Our target is 50S ribosomal protein L25 from Alphaproteobacteria.

Here is the target sequence: MSEITFNANLREKAGKGAARACRREGRIPAVIYGGKKNAVNISLHPVELEKALDLRDFYKSVITISLNGKSEKVVCKDVQFDPVSDMPIHVDFMRN

And here is the starting nanobody, numbered sequentially along its chain: EVQLVESGGGLVQAGGSLRLSCVASGIGAFLYWAAWYRQPPGNERDWVATIFGGEKFYADSVKGRFTVSRDNAKNTLYLQMNSLEPEDTATYYCWDIRNYIWGQGTLVTVSS

A model of the two together, with the target as the first chain:
Amino acid sequence: MSEITFNANLREKAGKGAARACRREGRIPAVIYGGKKNAVNISLHPVELEKALDLRDFYKSVITISLNGKSEKVVCKDVQFDPVSDMPIHVDFMRN
Amino acid sequence: EVQLVESGGGLVQAGGSLRLSCVASGIGAFLYWAAWYRQPPGNERDWVATIFGGEKFYADSVKGRFTVSRDNAKNTLYLQMNSLEPEDTATYYCWDIRNYIWGQGTLVTVSS
Repeated sequence: MSEITFNANLREKAGKGAARACRREGRIPAVIYGGKKNAVNISLHPVELEKALDLRDFYKSVITISLNGKSEKVVCKDVQFDPVSDMPIHVDFMRN
Repeated sequence: EVQLVESGGGLVQAGGSLRLSCVASGIGAFLYWAAWYRQPPGNERDWVATIFGGEKFYADSVKGRFTVSRDNAKNTLYLQMNSLEPEDTATYYCWDIRNYIWGQGTLVTVSS
């Protein structure tokens, strides 16, 4: 089981405008949900995410999300890919 | 490894135009998600423009004067700069966001 950590930033808003802002800033939008807590909108660094996706067991790994000096343990539930470039464009995480 | 080489900078009079090029080479080089930044002398790098596929984003200070574009066949990102002002004087850098790779920059000097 690989150790995976993402350095994330908090996003205040969701929706189409928020996703566009992430693309402008060079970040990938993601969400953390579950664990009987409110969903949290975050953004990820593309290079970190793509490196992790090369790992054989990525979808089974417990991932650490570092956000504002705090950490959350999550599992990746879905990744949306851009059909032209095959790069990831959105990620769903569930709290572990 | 991916390398980015900017070119097209130089000395131009105010009101003039320049087109900068950023050529990407190496496996995985594909400027689909890329940006132009500029660093005025003695200052920090400032964002100029971003391209994501067909989407284009501009800093307010350059909207209407600068256009970012990409030629996929040449693996080249362009910045067309029109109506140049002395305040546009800077070293311009290309950034491949997906691969987190920066070019070495090309100097643009706009004289009055």

Every structure and outcome here is computed, and none has been tested by experiment.

## Candidate 1: E55L

We begin in the binder's CDR2, where E55 forms salt bridges with target R20 and R23. With E55L in place, predicted binding is far worse than for the starting design. No reliable pose emerges, probably because leucine offers those arginines no negative charge. The starting design remains the current lead.

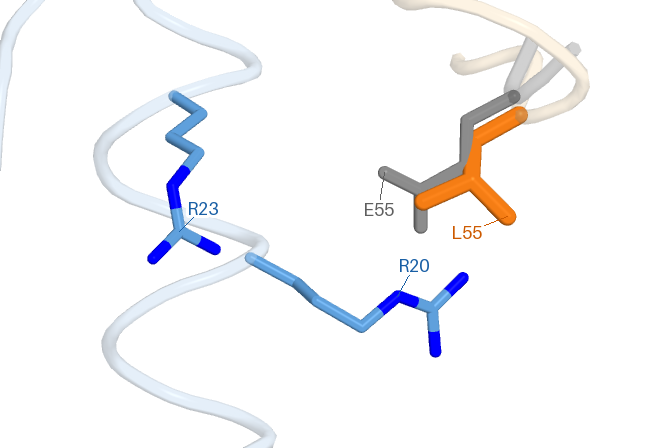
E55L beside target R20 and R23, with the old side chain gray, the new one orange and target residues blue. In every panel, a dashed line is a polar contact in that particular model; the description keeps to bonds found in a majority of the models.

## Candidate 2: E55Y

Now the same partner of target R20 and R23 becomes tyrosine. For the E55Y variant, we'd expect much weaker binding than the current lead's. Its placement is uncertain, suggesting that a ring and hydroxyl cannot stand in for the carboxylate.

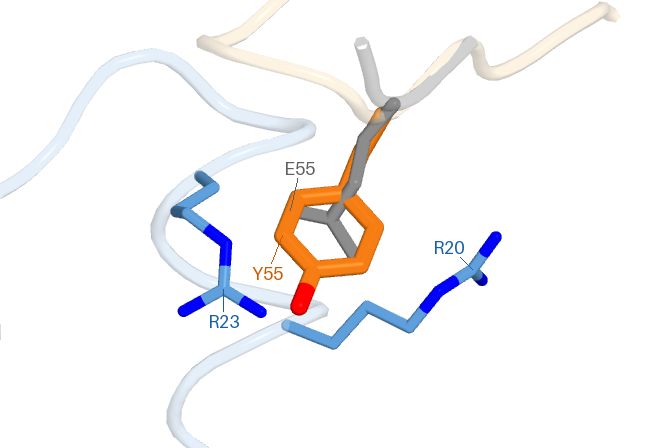
E55Y overlaid on the earlier pose, near target R20 and R23.

## Candidate 3: F52E+R98W+N99M

Binder F52 rests against target R23 and M87. In CDR3, R98 pairs with target E50, leans on M87 and hydrogen-bonds to the S85 backbone, while binder N99 has no steady partner. The combination seems strongly unfavorable to predicted binding. There is no dependable pose; losing either the ring or the salt bridge could be responsible.

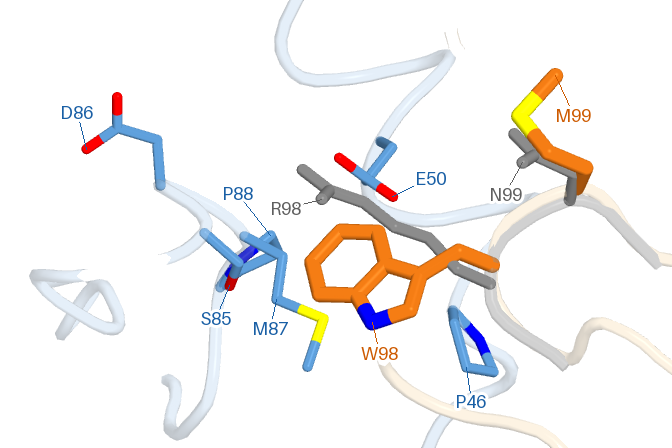
R98W+N99M overlaid on the earlier pose, near target E50, S85 and M87.

## Candidate 4: Y32F+W33Y+F57Y

In CDR1, Y32 hydrogen-bonds to target D82. Its neighbor W33 bonds to the target's R23 backbone and nestles among G26, R27, I28, P46 and M87. Binder F57 covers target R20 and R24. The computed verdict is a large loss, with no settled pose. Keeping all three aromatic is apparently insufficient, though we cannot separate their effects.

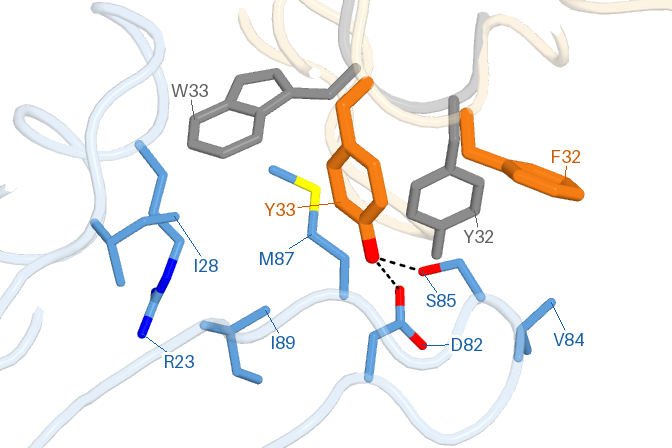
Y32F+W33Y with target R23, I28, D82 and M87.

## Candidate 5: Y32M

Besides bonding to target D82, binder Y32 lies against the loop carrying V84, S85 and M87. With Y32M alone, the binder is predicted to bind far worse. It cannot be placed reliably, and I infer that this loop favors the flat ring, its hydroxyl, or both.

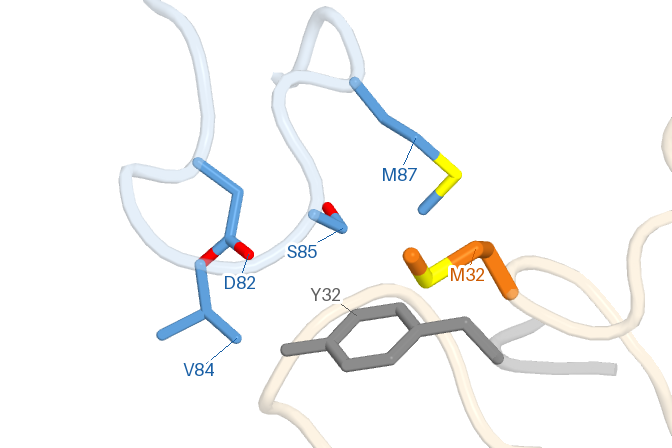
Y32M with target D82, V84, S85 and M87.

## Candidate 6: W33V+F52M+K56F

Binder W33 and F52 share target R23 and M87, while binder K56 only grazes target R20. For this variant, we'd expect much weaker binding than the current lead's. No convincing pose appears. Valine would plausibly leave much of tryptophan's space empty and lose its hydrogen bond, but the other substitutions may contribute.

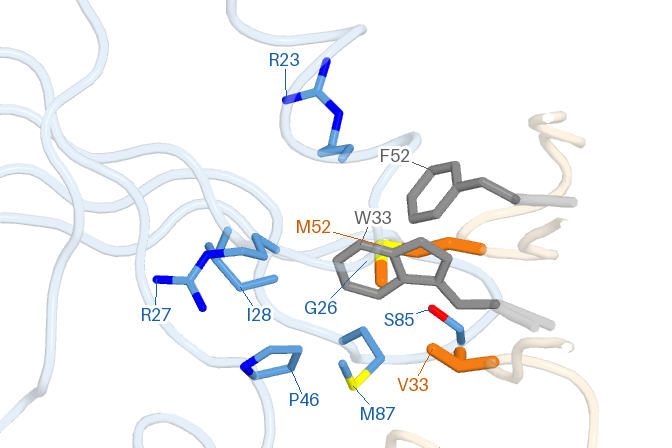
W33V+F52M with target R23, G26, I28, P46 and M87.

## Candidate 7: T50I+F57L+Y100N

In CDR2, T50 hydrogen-bonds to the target's R24 backbone, and F57 lies over target R20 and R24. In CDR3, Y100 touches target V47. Together, these substitutions look strongly unfavorable in the prediction, and the new contacts are unresolved. Isoleucine's lack of a hydroxyl is one possible cause.

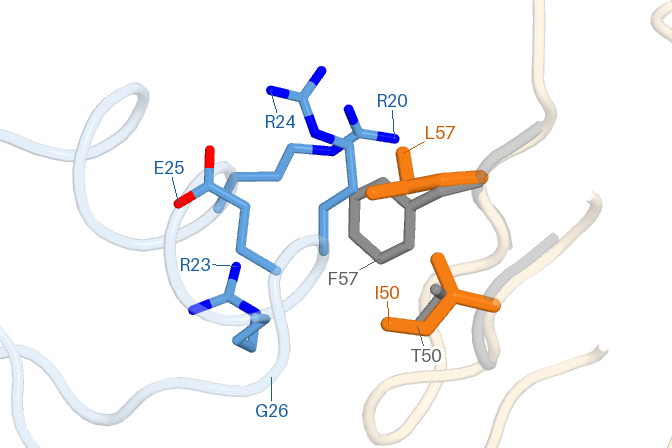
T50I+F57L overlaid on the earlier pose, near target R20, R23 and R24.

## Candidate 8: F52Y

Here we add a hydroxyl to F52, the CDR2 ring against target R23 and M87. The computed verdict is a gain. Y52 keeps both contacts and adds a hydrogen bond to target D82, which binder Y32 also engages. That extra bond, with packing preserved, likely explains the improvement. We carry F52Y forward in the current lead.

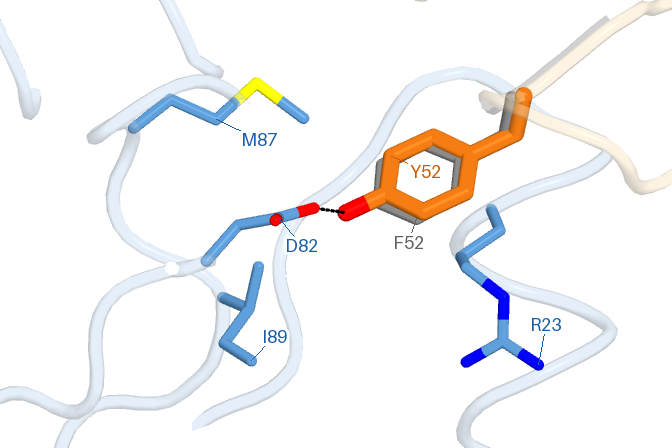
F52Y with target R23, D82, M87 and I89.

## Candidate 9: K56Y+F57K+Y100W

Binder K56 skims target R20, F57 now contacts target R20, R23 and R24, and Y100 meets target V47. With these substitutions in place, predicted binding is far worse than the current lead's. We get no trustworthy pose. Lysine at 57 may be repelled by the arginines, although the added bulk elsewhere could matter too.

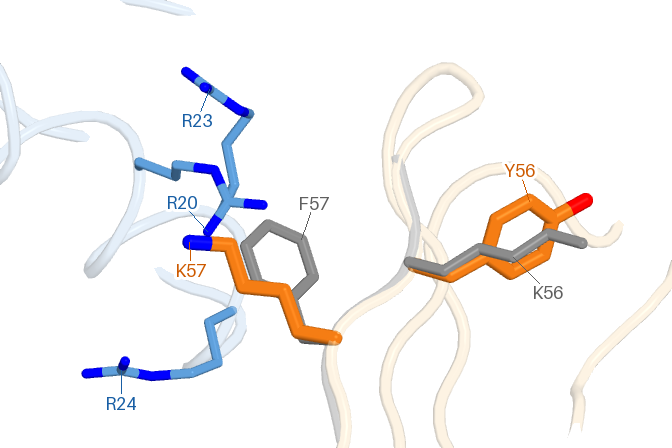
K56Y+F57K overlaid on the earlier pose, near target R20, R23 and R24.

## Candidate 10: F30N+Y100D

F30, in CDR1, has no consistent target contact, and binder Y100 sits against target V47. For F30N+Y100D, we'd expect stronger binding than the current lead's. N30 still has no steady partner and D100 still meets V47, so the contacts don't explain the gain. Both substitutions join F52Y in the current lead.

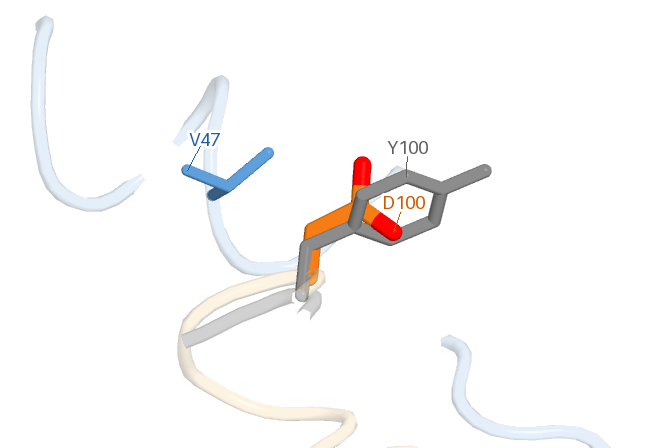
Y100D beside target V47.

## Candidate 11: W33F+F57L+N99S

Binder W33 bonds to the target's R23 backbone, F57 rests on target R20 and R24, and N99 now brushes target V47. This set seems highly unfavorable to modelled binding, leaving the pose uncertain. Phenylalanine is smaller than tryptophan and lacks its ring NH donor, which may matter, but W33F isn't tested alone.

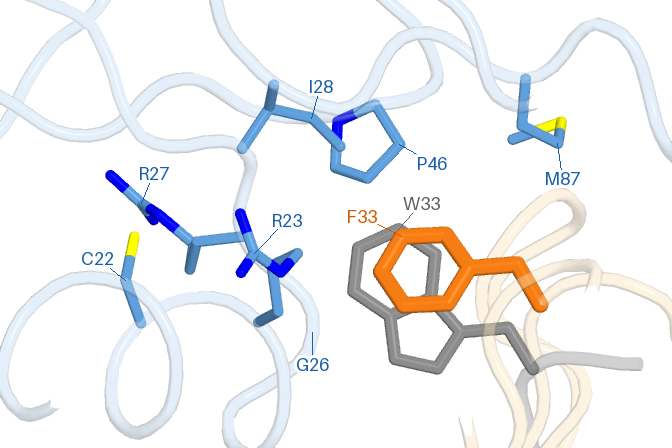
W33F with target R23, G26, R27, I28, P46 and M87.

## Candidate 12: G54D+F57Q+N99R

In CDR2, G54 has no stable contact and F57 lies along target R20 and R24. Binder N99 just reaches target V47. The predicted verdict is a gain, and all three substitutions enter the current lead.

Q57 preserves the packing and adds a hydrogen bond to the target's R20 backbone. Binder D54 finds no steady partner, and R99 only grazes target V47. Glutamine's amide is an attractive explanation, but we cannot credit it separately.

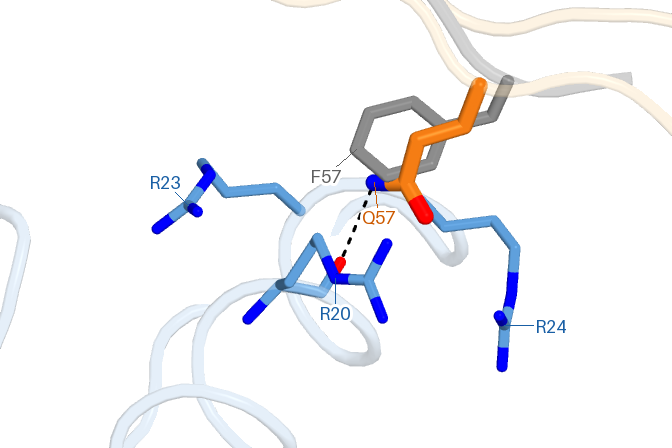
F57Q with target R20, R23 and R24.

## Candidate 13: E55W+I97T

Binder E55 now lies against target R20 and forms a salt bridge with R23. I97, in CDR3, covers target G26. With E55W+I97T in place, the binder is predicted to bind far worse, and no clear pose results. Removing the charge plausibly hurts again, and threonine may cover the glycine less well.

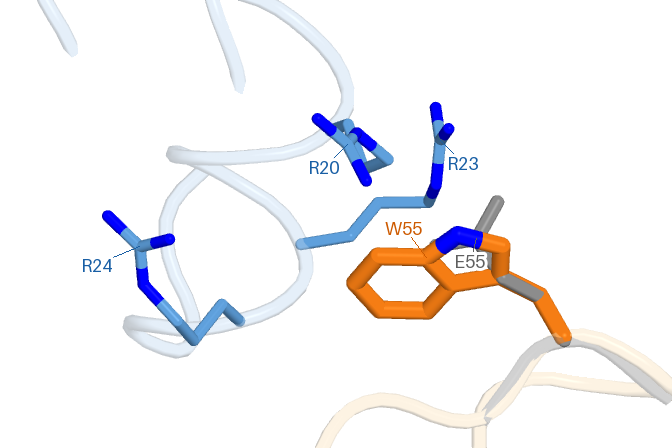
E55W overlaid on the earlier pose, near target R20, R23 and R24.

## Candidate 14: E55Y+W95N+R99L

Alongside E55, the partner of target R23, we change two lightly engaged CDR3 residues: W95 by target E25 and G26, and R99 by target V47. We'd expect this variant to bind much more weakly than the current lead. Its contacts cannot be assigned. E55Y is a likely contributor, given its earlier result alone.

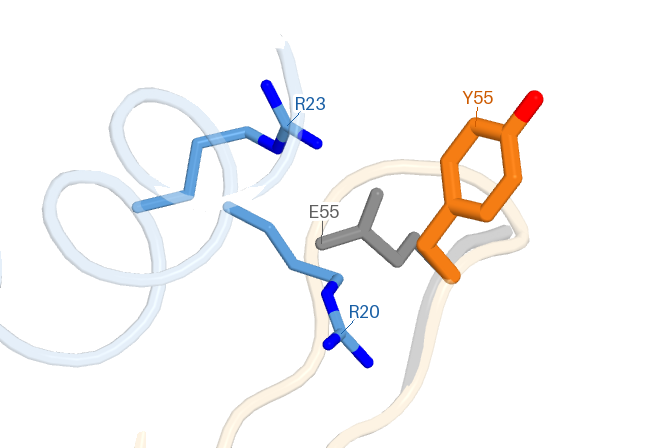
E55Y overlaid on the earlier pose, beside target R20 and R23.

## Candidate 15: E55Y+I97F+R98I

Binder E55 and R98 form salt bridges with target R23 and E50, respectively, while binder I97 contacts target G26. The combination appears deeply unfavorable to predicted binding. No credible pose is found, perhaps because both charge pairs are removed; phenylalanine might also crowd the glycine.

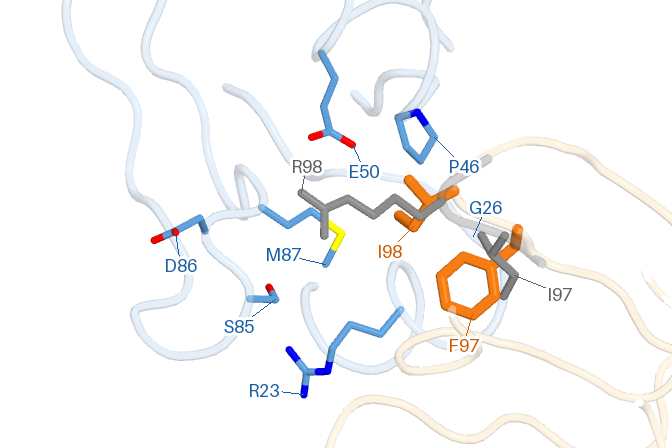
I97F+R98I overlaid on the earlier pose, near target G26, E50, S85 and M87.

## Candidate 16: Y32F+R98I+D100S

Binder Y32 bonds to target D82 and touches V84 and S85. Binder R98 engages target E50, S85 and M87, and D100 skims target V47. The computed verdict is a large loss.

This time we can inspect the contacts. F32 rests on target S85 and M87, I98 keeps only M87, and S100 meets target V47. The salt bridge and hydrogen bonds from positions 32 and 98 are gone, suggesting that packing alone cannot replace them.

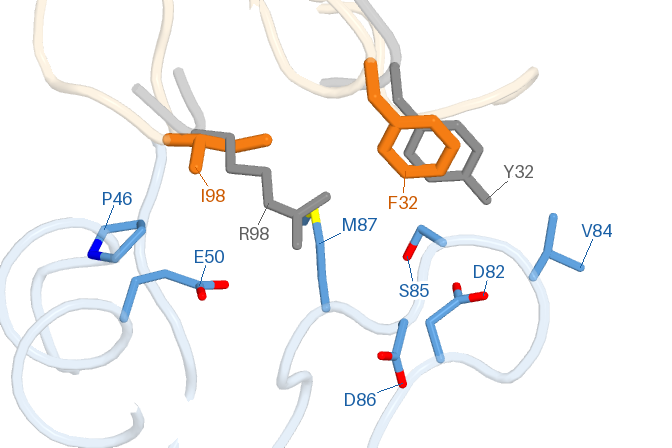
Y32F+R98I with target E50, D82, V84, S85 and M87.

## Candidate 17: R98A

Here we trim only binder R98, the partner of target E50, M87 and the S85 backbone. With R98A in place, predicted binding is worse, so the current lead stands. Alanine makes only glancing contact with target V47 and M87, and the lost bonds and packing probably explain the decline. The combinations that change R98 fare worse still, hinting at costs beyond arginine's removal.

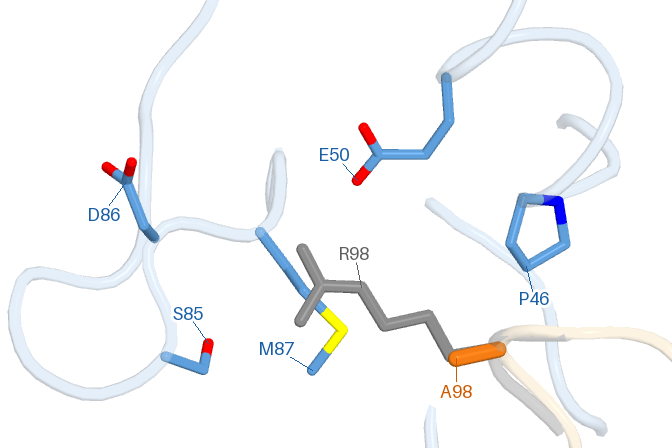
R98A with target P46, E50, S85 and M87.

## What the predictions favor

The best design carries F30N+F52Y+G54D+F57Q+N99R+Y100D. It is predicted to bind far better than the start, with a confidently modelled interface.

Here is its sequence: EVQLVESGGGLVQAGGSLRLSCVASGIGANLYWAAWYRQPPGNERDWVATIYGDEKQYADSVKGRFTVSRDNAKNTLYLQMNSLEPEDTATYYCWDIRRDIWGQGTLVTVSS

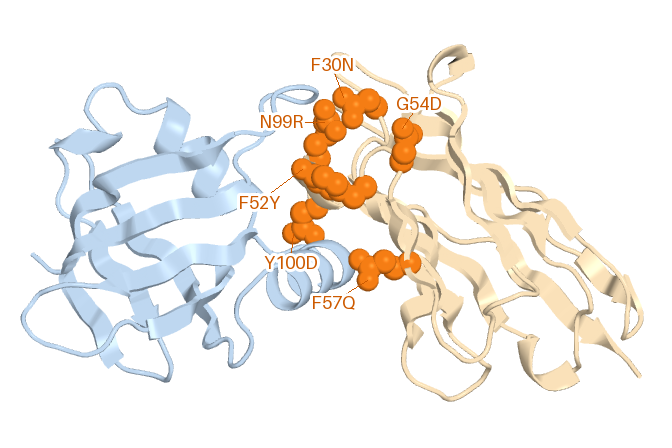
The final complex, with the target pale blue, the binder pale orange and side chains that differ from the start as orange spheres.

So what does this target want? Along its helix bearing R20, R23 and R24, the predictions favor a negative charge and backbone hydrogen bonds. Binder E55 supplies the charge, while W33, T50 and Q57 supply the bonds. W33 also provides broad packing, supported by framework W47 on target R24 and binder I97 on target G26.

At the target loop from D82 to M87, they favor tyrosines at binder positions 32 and 52, with rings for packing and hydroxyls for target D82. Position 98 suits arginine, which reaches both target E50 and the S85 backbone.

The predictions argue against leucine or aromatics at binder position 55, methionine at 32 and alanine at 98. Shrinking W33, or putting leucine or lysine at 57, also looks risky, though that evidence comes only from combinations. The same caution applies to the favorable showing of Q57, and of N30, D54, R99 and D100, which have little direct contact with the target.